# Swapping side chains on a minibinder for a bacterial dehydratase

On the bacterial enzyme 4a-hydroxytetrahydrobiopterin dehydratase, an exposed strand edge lies beside a helix, forming a surface of aromatic rings, charged side chains and available backbone groups. A 94-residue minibinder covers this patch with a strand and two helices.

Target sequence: MNAVKDLNAASSGPQELLPTLNWRFEFGSYVQTRHFLDQMADLSKREGYYPNVSFGKTYVNISIDAEGRAELTERNSRFTGEMEALAATART

Starting binder: SELERVKRILERIVKENERAIENGIEPVVKMNVPLLAIYKEVERDLREAKRKGIESEEVRLMEEIRKNFKIIFSLVENGEELLREHRRARKLPQ

The predicted pose of the binder on its target:
Amino acid sequence: MNAVKDLNAASSGPQELLPTLNWRFEFGSYVQTRHFLDQMADLSKREGYYPNVSFGKTYVNISIDAEGRAELTERNSRFTGEMEALAATART
Amino acid sequence: SELERVKRILERIVKENERAIENGIEPVVKMNVPLLAIYKEVERDLREAKRKGIESEEVRLMEEIRKNFKIIFSLVENGEELLREHRRARKLPQ
Repeated sequence: MNAVKDLNAASSGPQELLPTLNWRFEFGSYVQTRHFLDQMADLSKREGYYPNVSFGKTYVNISIDAEGRAELTERNSRFTGEMEALAATART
Repeated sequence: SELERVKRILERIVKENERAIENGIEPVVKMNVPLLAIYKEVERDLREAKRKGIESEEVRLMEEIRKNFKIIFSLVENGEELLREHRRARKLPQ
């Protein structure tokens, strides 16, 4: 038996969608960039969440759309904070 | 299969970045799938298959996947030099 999740549908009118969040992480070298990417892969696998990623030699762009933000919030995830910490660590 | 899907995605990424260099554009890798986690698993599985002497269609797919990842990483790491060499071979101004 699955209960309908909209029992509190009194606020089911238009809801603001969460905006897409974007990060740009820059690094001093390709080695640092690859280290961050490797650590992000481990974080993503552990959390079961994979953001959109693009990268070049010394940078990584990450985006999390509204659906991903809602999912991370519902799970009370520390994903974004951990991601930012990984970037800071990779720069050192 | 999942491996065949990953192979197809990586081939597209390789092709896109090789074309970028041909057009004088710095390569950029975009990931819509957990490709780096898959790369780490493929490297581990291929090491084990080599130790055991296993040859199969799955192993060949994984070898193609690893090959494509290595191409992608090389294009990103060496992109500036590849662009410079490409321009010299075509006798373009700096």

All structures and outcomes here come from computer predictions of the interface, with nothing measured in the lab. Each variant is built on, and compared with, the current lead, meaning the best design so far. Swaps are always in the binder.

## Val76Glu/Glu77Leu

Binder Val76, in the third helix, nestles among target Tyr30, Phe55, Gly56 and Lys57, while its neighbour Glu77 rests on target Tyr30. What if the nonpolar and acidic positions trade roles?

Prediction: The modelled interaction gets far weaker, and no reliable bound arrangement emerges. Burying a charge at position 76 may be costly, but the swaps are not separated here.

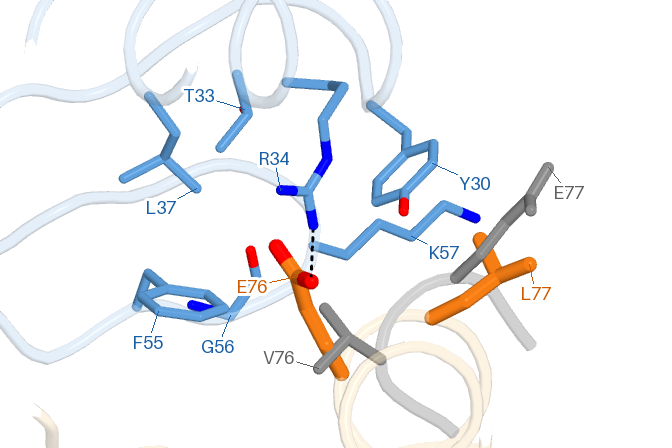
Val76Glu/Glu77Leu near target Tyr30, Phe55 and Lys57, with old side chains in gray, new ones in orange and target residues in blue. The close-ups each come from a single predicted structure, whose polar contacts are dashed; the text counts only contacts that most of the models share.

## Val76Met/Glu77Asn

Both binder positions lean on target Tyr30. How do a longer nonpolar side chain and a neutral amide fare there?

Prediction: This variant underperforms in silico. Met76 reaches target Thr33, Arg34 and Leu37 and makes a backbone hydrogen bond with target Lys57, while Asn77 stays against the tyrosine. Crowding or the missing charge may outweigh the extra reach.

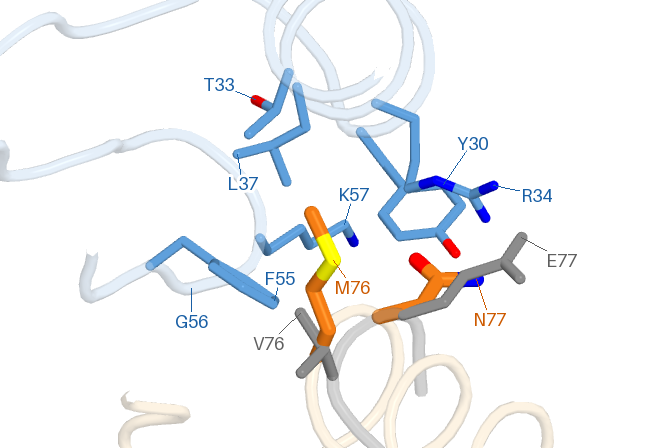
Val76Met/Glu77Asn with target Tyr30, Thr33, Arg34, Leu37 and Lys57.

## Val28Ile/Glu77Val

Binder Val28, in a loop, only grazes target Ser54, Phe55 and Tyr59. What happens if it grows by a carbon while valine replaces Glu77 against target Tyr30?

Prediction: The modelled interface deteriorates. Ile28 remains peripheral and Val77 still meets target Tyr30, but that tyrosine loses its contact with binder Val76 and its hydrogen bond to the backbone of binder Phe73. That disturbance may explain the decline.

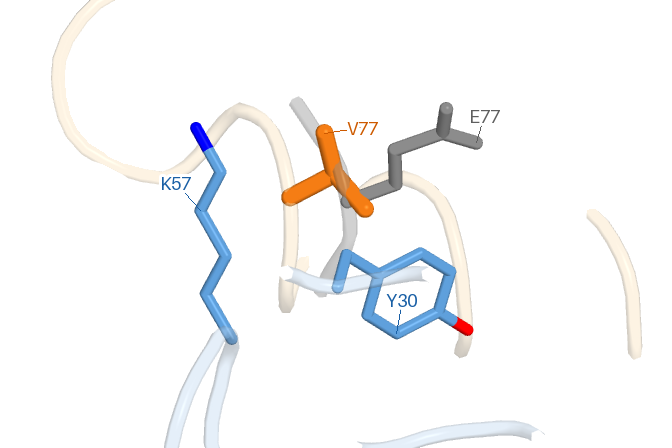
Glu77Val beside target Tyr30 and Lys57.

## Glu77Leu

Binder Glu77 lies against an aromatic residue, target Tyr30. How does leucine do there with nothing else changed?

Prediction: The modelled interaction gets weaker, although Leu77 keeps the contact. Glutamate's charge or polarity probably supplies something that nonpolar contact cannot. The drop is smaller than with Val76Glu/Glu77Leu, suggesting that Val76Glu does harm of its own.

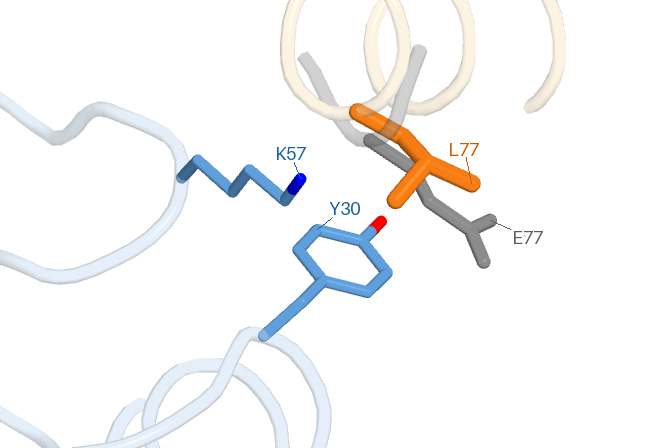
Glu77Leu beside target Tyr30 and Lys57.

## Val29Tyr/Lys40Arg

In the binder's strand, Val29 touches target Phe55 and hydrogen-bonds with it, backbone to backbone. In its second helix, Lys40 forms a salt bridge with target Asp42. What do larger side chains do?

Prediction: The pair underperforms in silico. Tyr29 keeps valine's contacts and Arg40 bridges target Asp38 as well as Asp42, but binder Lys30 comes away from target Ser54. An added salt bridge does not guarantee a better interface.

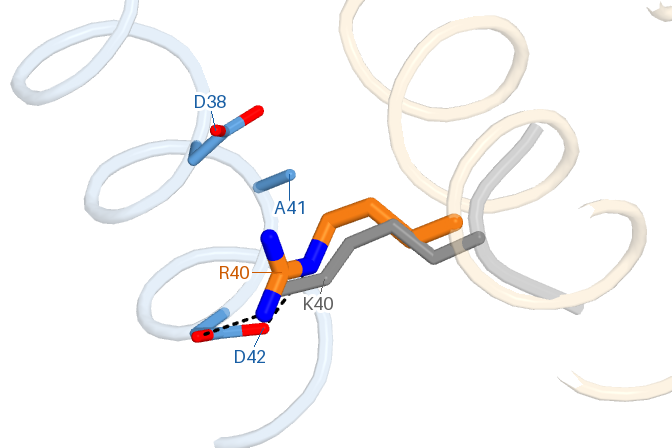
Lys40Arg with target Asp38, Ala41 and Asp42.

## Val28Trp

Binder Val28 sits at the fringe of target Ser54, Phe55 and Tyr59. Does a bulky ring system make a difference?

Prediction: The modelled interaction is essentially unchanged. Trp28 settles on target Ser54 as binder Lys30 leaves it, and binder Val33 picks up target Tyr50 and Pro51. The gains and losses may cancel, and the starting design remains the current lead.

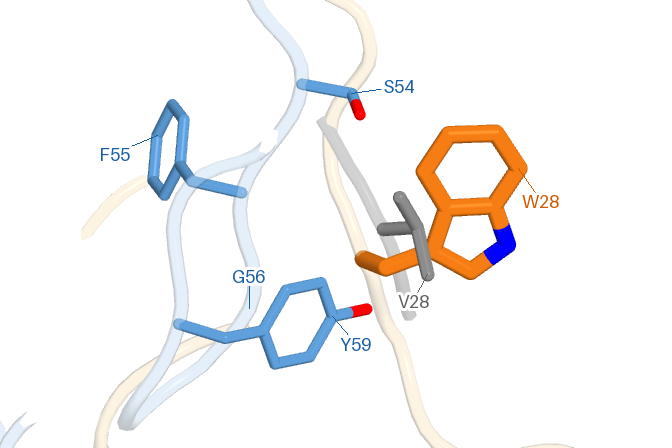
Val28Trp near target Ser54, Phe55, Gly56 and Tyr59.

## Glu77Phe

Aromatic rings can stack on one another. What comes of putting phenylalanine where binder Glu77 meets target Tyr30?

Prediction: The modelled interface deteriorates sharply. Phe77 touches the tyrosine, but the hydrogen bond between that residue and binder Phe73's backbone disappears. The ring's bulk may disturb the local geometry, adding to the cost of removing glutamate.

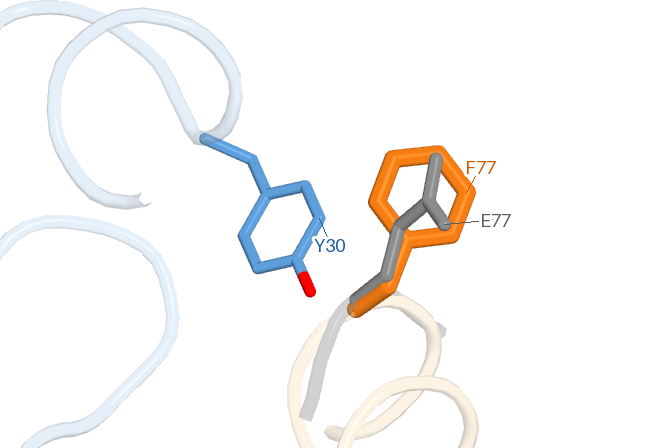
Glu77Phe beside target Tyr30.

## Val28Asn

Binder Val28 skims target Ser54, Phe55 and Tyr59 with a side chain that cannot hydrogen-bond. How does a small amide compare?

Prediction: The modelled interface improves, and this variant becomes the current lead. Asn28 forms a hydrogen bond to target Tyr59. With hydroxyl groups nearby, this edge of the site seems to reward a polar partner more than added bulk.

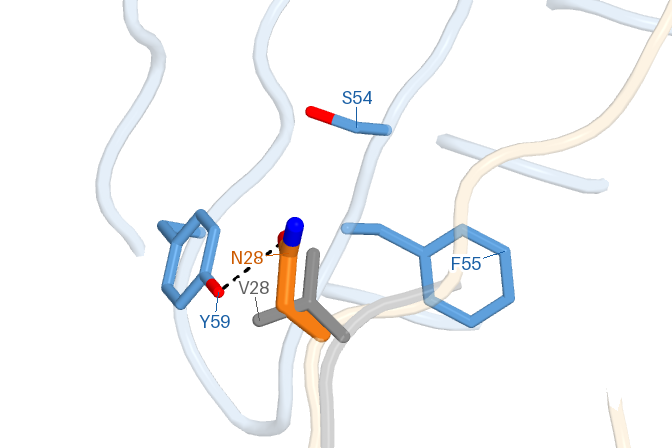
Val28Asn near target Ser54, Phe55 and Tyr59.

## Phe73Arg

Binder Phe73, in the third helix, presses against target Arg34 and Phe55, and its backbone hydrogen-bonds to target Tyr30. What does a positive charge do here?

Prediction: The variant underperforms the current lead in silico. Arg73 contacts target Tyr30 and Arg34, but the hydrogen bond and the contact with target Phe55 are gone. So is a salt bridge that the current lead makes between its Lys40 and target Asp38. Repulsion between the neighbouring arginines probably contributes.

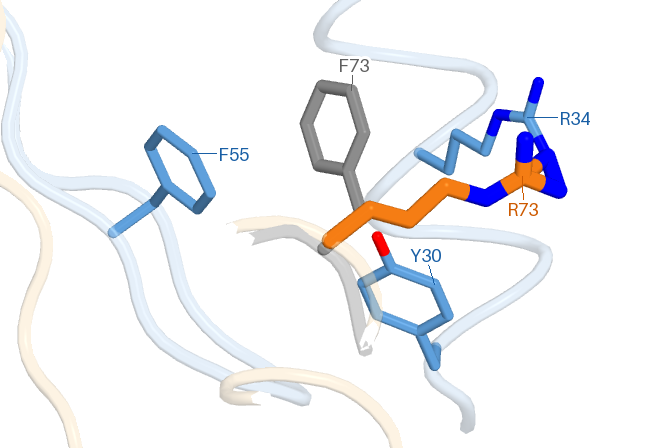
Phe73Arg with target Tyr30, Arg34 and Phe55.

## Tyr39Phe

Binder Tyr39, in the second helix, only brushes target Arg34. Does its hydroxyl matter?

Prediction: The modelled interaction holds steady, and the swap is not kept. Phe39 makes the same marginal contact, so the hydroxyl appears to add little.

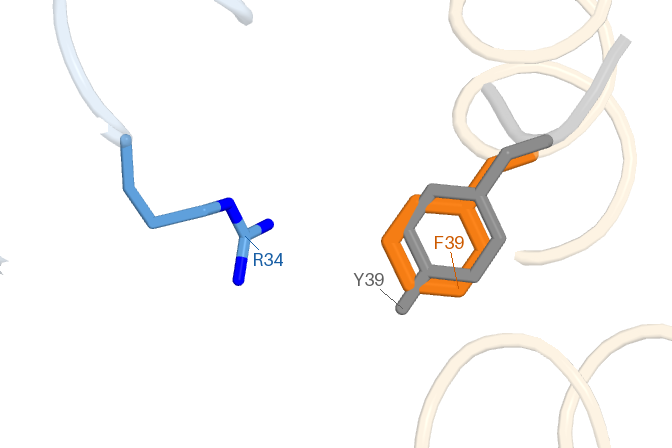
Tyr39Phe near target Arg34.

## Phe73Met

The ring of binder Phe73 lies against target Arg34 and Phe55. How does flexible, uncharged methionine behave in its place?

Prediction: It performs about as well in silico, and phenylalanine stays. Met73 touches target Tyr30, Arg34 and Phe55. Like arginine, it gives up the backbone hydrogen bond and binder Lys40's bridge to target Asp38, so arginine's penalty more likely reflects its charge or its loss of contact with target Phe55.

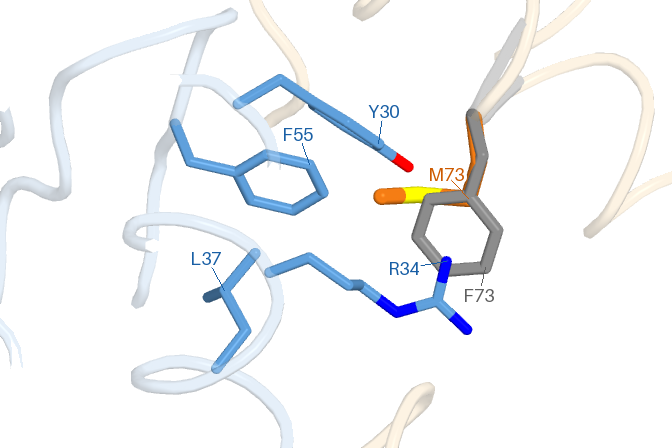
Phe73Met with target Tyr30, Arg34, Leu37 and Phe55.

## Pro27Lys

Binder Pro27 is a loop residue just within reach of target Phe55, Gly56 and Tyr59. What follows when lysine replaces its rigid ring?

Prediction: The modelled interaction gets weaker. Lys27 finds no lasting partner, and binder Asn28 shifts its hydrogen bond from target Tyr59 to Ser54, while still touching the tyrosine. Proline may help by holding the loop in position.

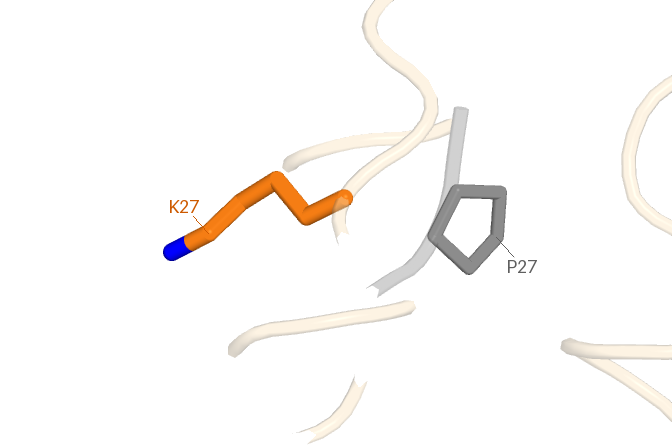
Pro27Lys, with no target residue close enough to be drawn.

## Val29Tyr

Binder Val29 pairs with target Phe55 along the strand edge. What does tyrosine do here without Lys40Arg?

Prediction: The modelled interface deteriorates. Tyr29 loses the backbone hydrogen bond and only grazes target Ser54 and Phe55. Binder Asn28 also loses its bond to target Tyr59, and binder Lys40 its bridge to target Asp38. Both tyrosine variants fall behind, with or without the backbone bond, so compact, strand-favoring valine probably fits better.

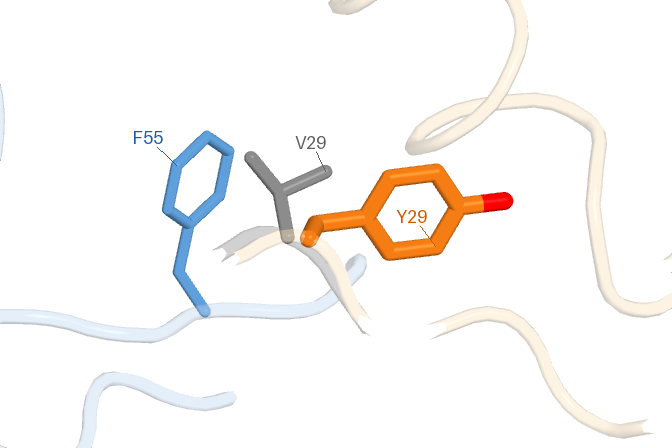
Val29Tyr beside target Phe55.

## Asn28Arg

Binder Asn28 hydrogen-bonds to target Tyr59. How does a longer, charged hydrogen-bond donor compare?

Prediction: Arginine underperforms in silico. The bond is lost, leaving faint contact with target Ser54, Phe55 and Tyr59. Polarity alone seems insufficient without the right length and geometry.

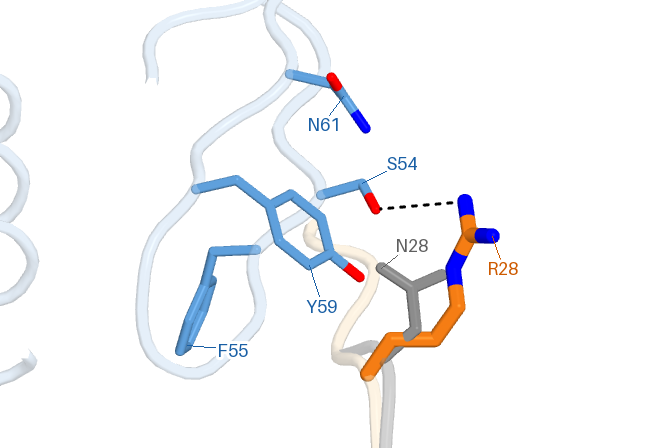
Asn28Arg near target Ser54, Phe55, Tyr59 and Asn61.

## Ser56Thr/Leu83Ile

Neither binder Ser56, in a loop, nor binder Leu83, in the third helix, consistently touches the target. Do conservative swaps there register?

Prediction: The modelled interaction gets stronger, and both swaps join Val28Asn in the current lead. Neither new residue makes a lasting target contact, so the contacts do not explain the gain, and neither swap can be credited alone.

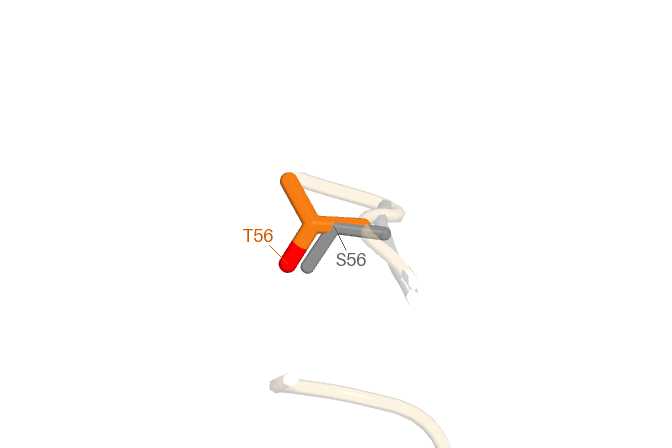
Ser56Thr, with no target residue near enough to be shown.

## Pro34Ile

Binder Pro34, near the start of the second helix, rests on target Tyr50. What changes with isoleucine?

Prediction: This variant outperforms the current lead in silico and replaces it. Ile34 keeps the contact, while binder Asn32 now lies against target Tyr50 and hydrogen-bonds to the target backbone at Tyr50 and Pro51. Removing proline's constraint may let this segment settle against the target loop.

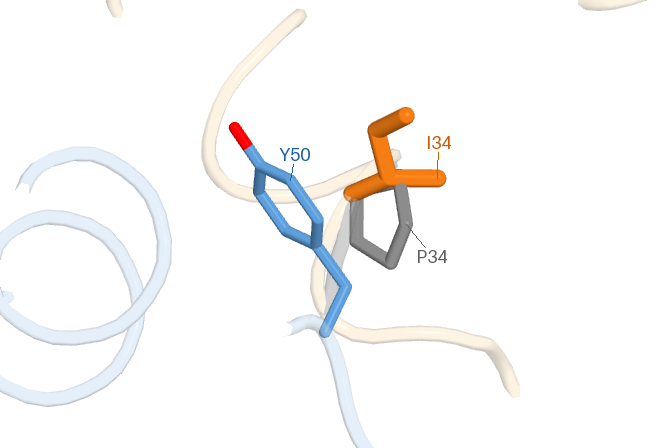
Pro34Ile beside target Tyr50.

## The resulting design

The best design overall carries Val28Asn/Pro34Ile/Ser56Thr/Leu83Ile. It far outperforms the start in silico, and its interface is predicted with confidence.

Final binder: SELERVKRILERIVKENERAIENGIEPNVKMNVILLAIYKEVERDLREAKRKGIETEEVRLMEEIRKNFKIIFSLVENGEELIREHRRARKLPQ

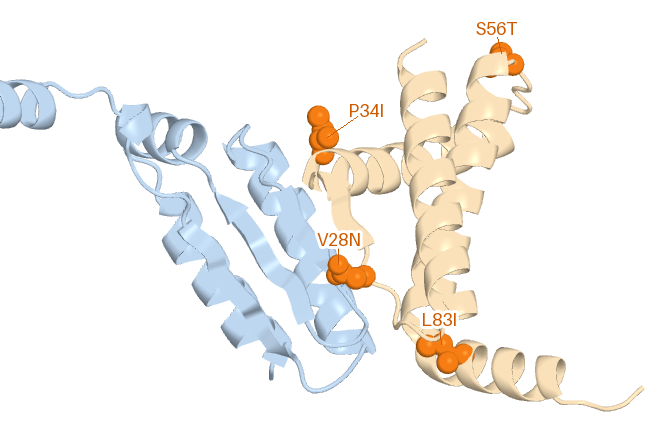
The whole final complex, with the target in pale blue, the binder in pale orange and side chains that differ from the start as orange spheres.

## What this target wants from a binder

The predictions favor a binder strand whose Val29 and Met31 pair with the backbone of target Phe55 and Val53. On one side, they favor proline at binder position 27 and a short amide at 28 to reach target Tyr59. On the other, they prefer isoleucine to proline at 34, with binder Asn32 and Val33 engaging the target loop around Tyr50 and Pro51.

Near target Tyr30 and Phe55, the favored binder residues are a large nonpolar one at 73 (phenylalanine or methionine), glutamate at 77 and compact valine at 76, although that position is only varied in paired swaps. Binder Lys40 complements target Asp38 and Asp42, and binder Glu41 complements target Lys45.

The predictions argue against nonpolar replacements for binder Glu77, especially phenylalanine, and against an acid at 76, arginine at 73 or 28, tyrosine at 29 and lysine at 27. They also favor looking beyond direct contacts, since Ser56Thr/Leu83Ile strengthens the modelled interaction from outside the interface.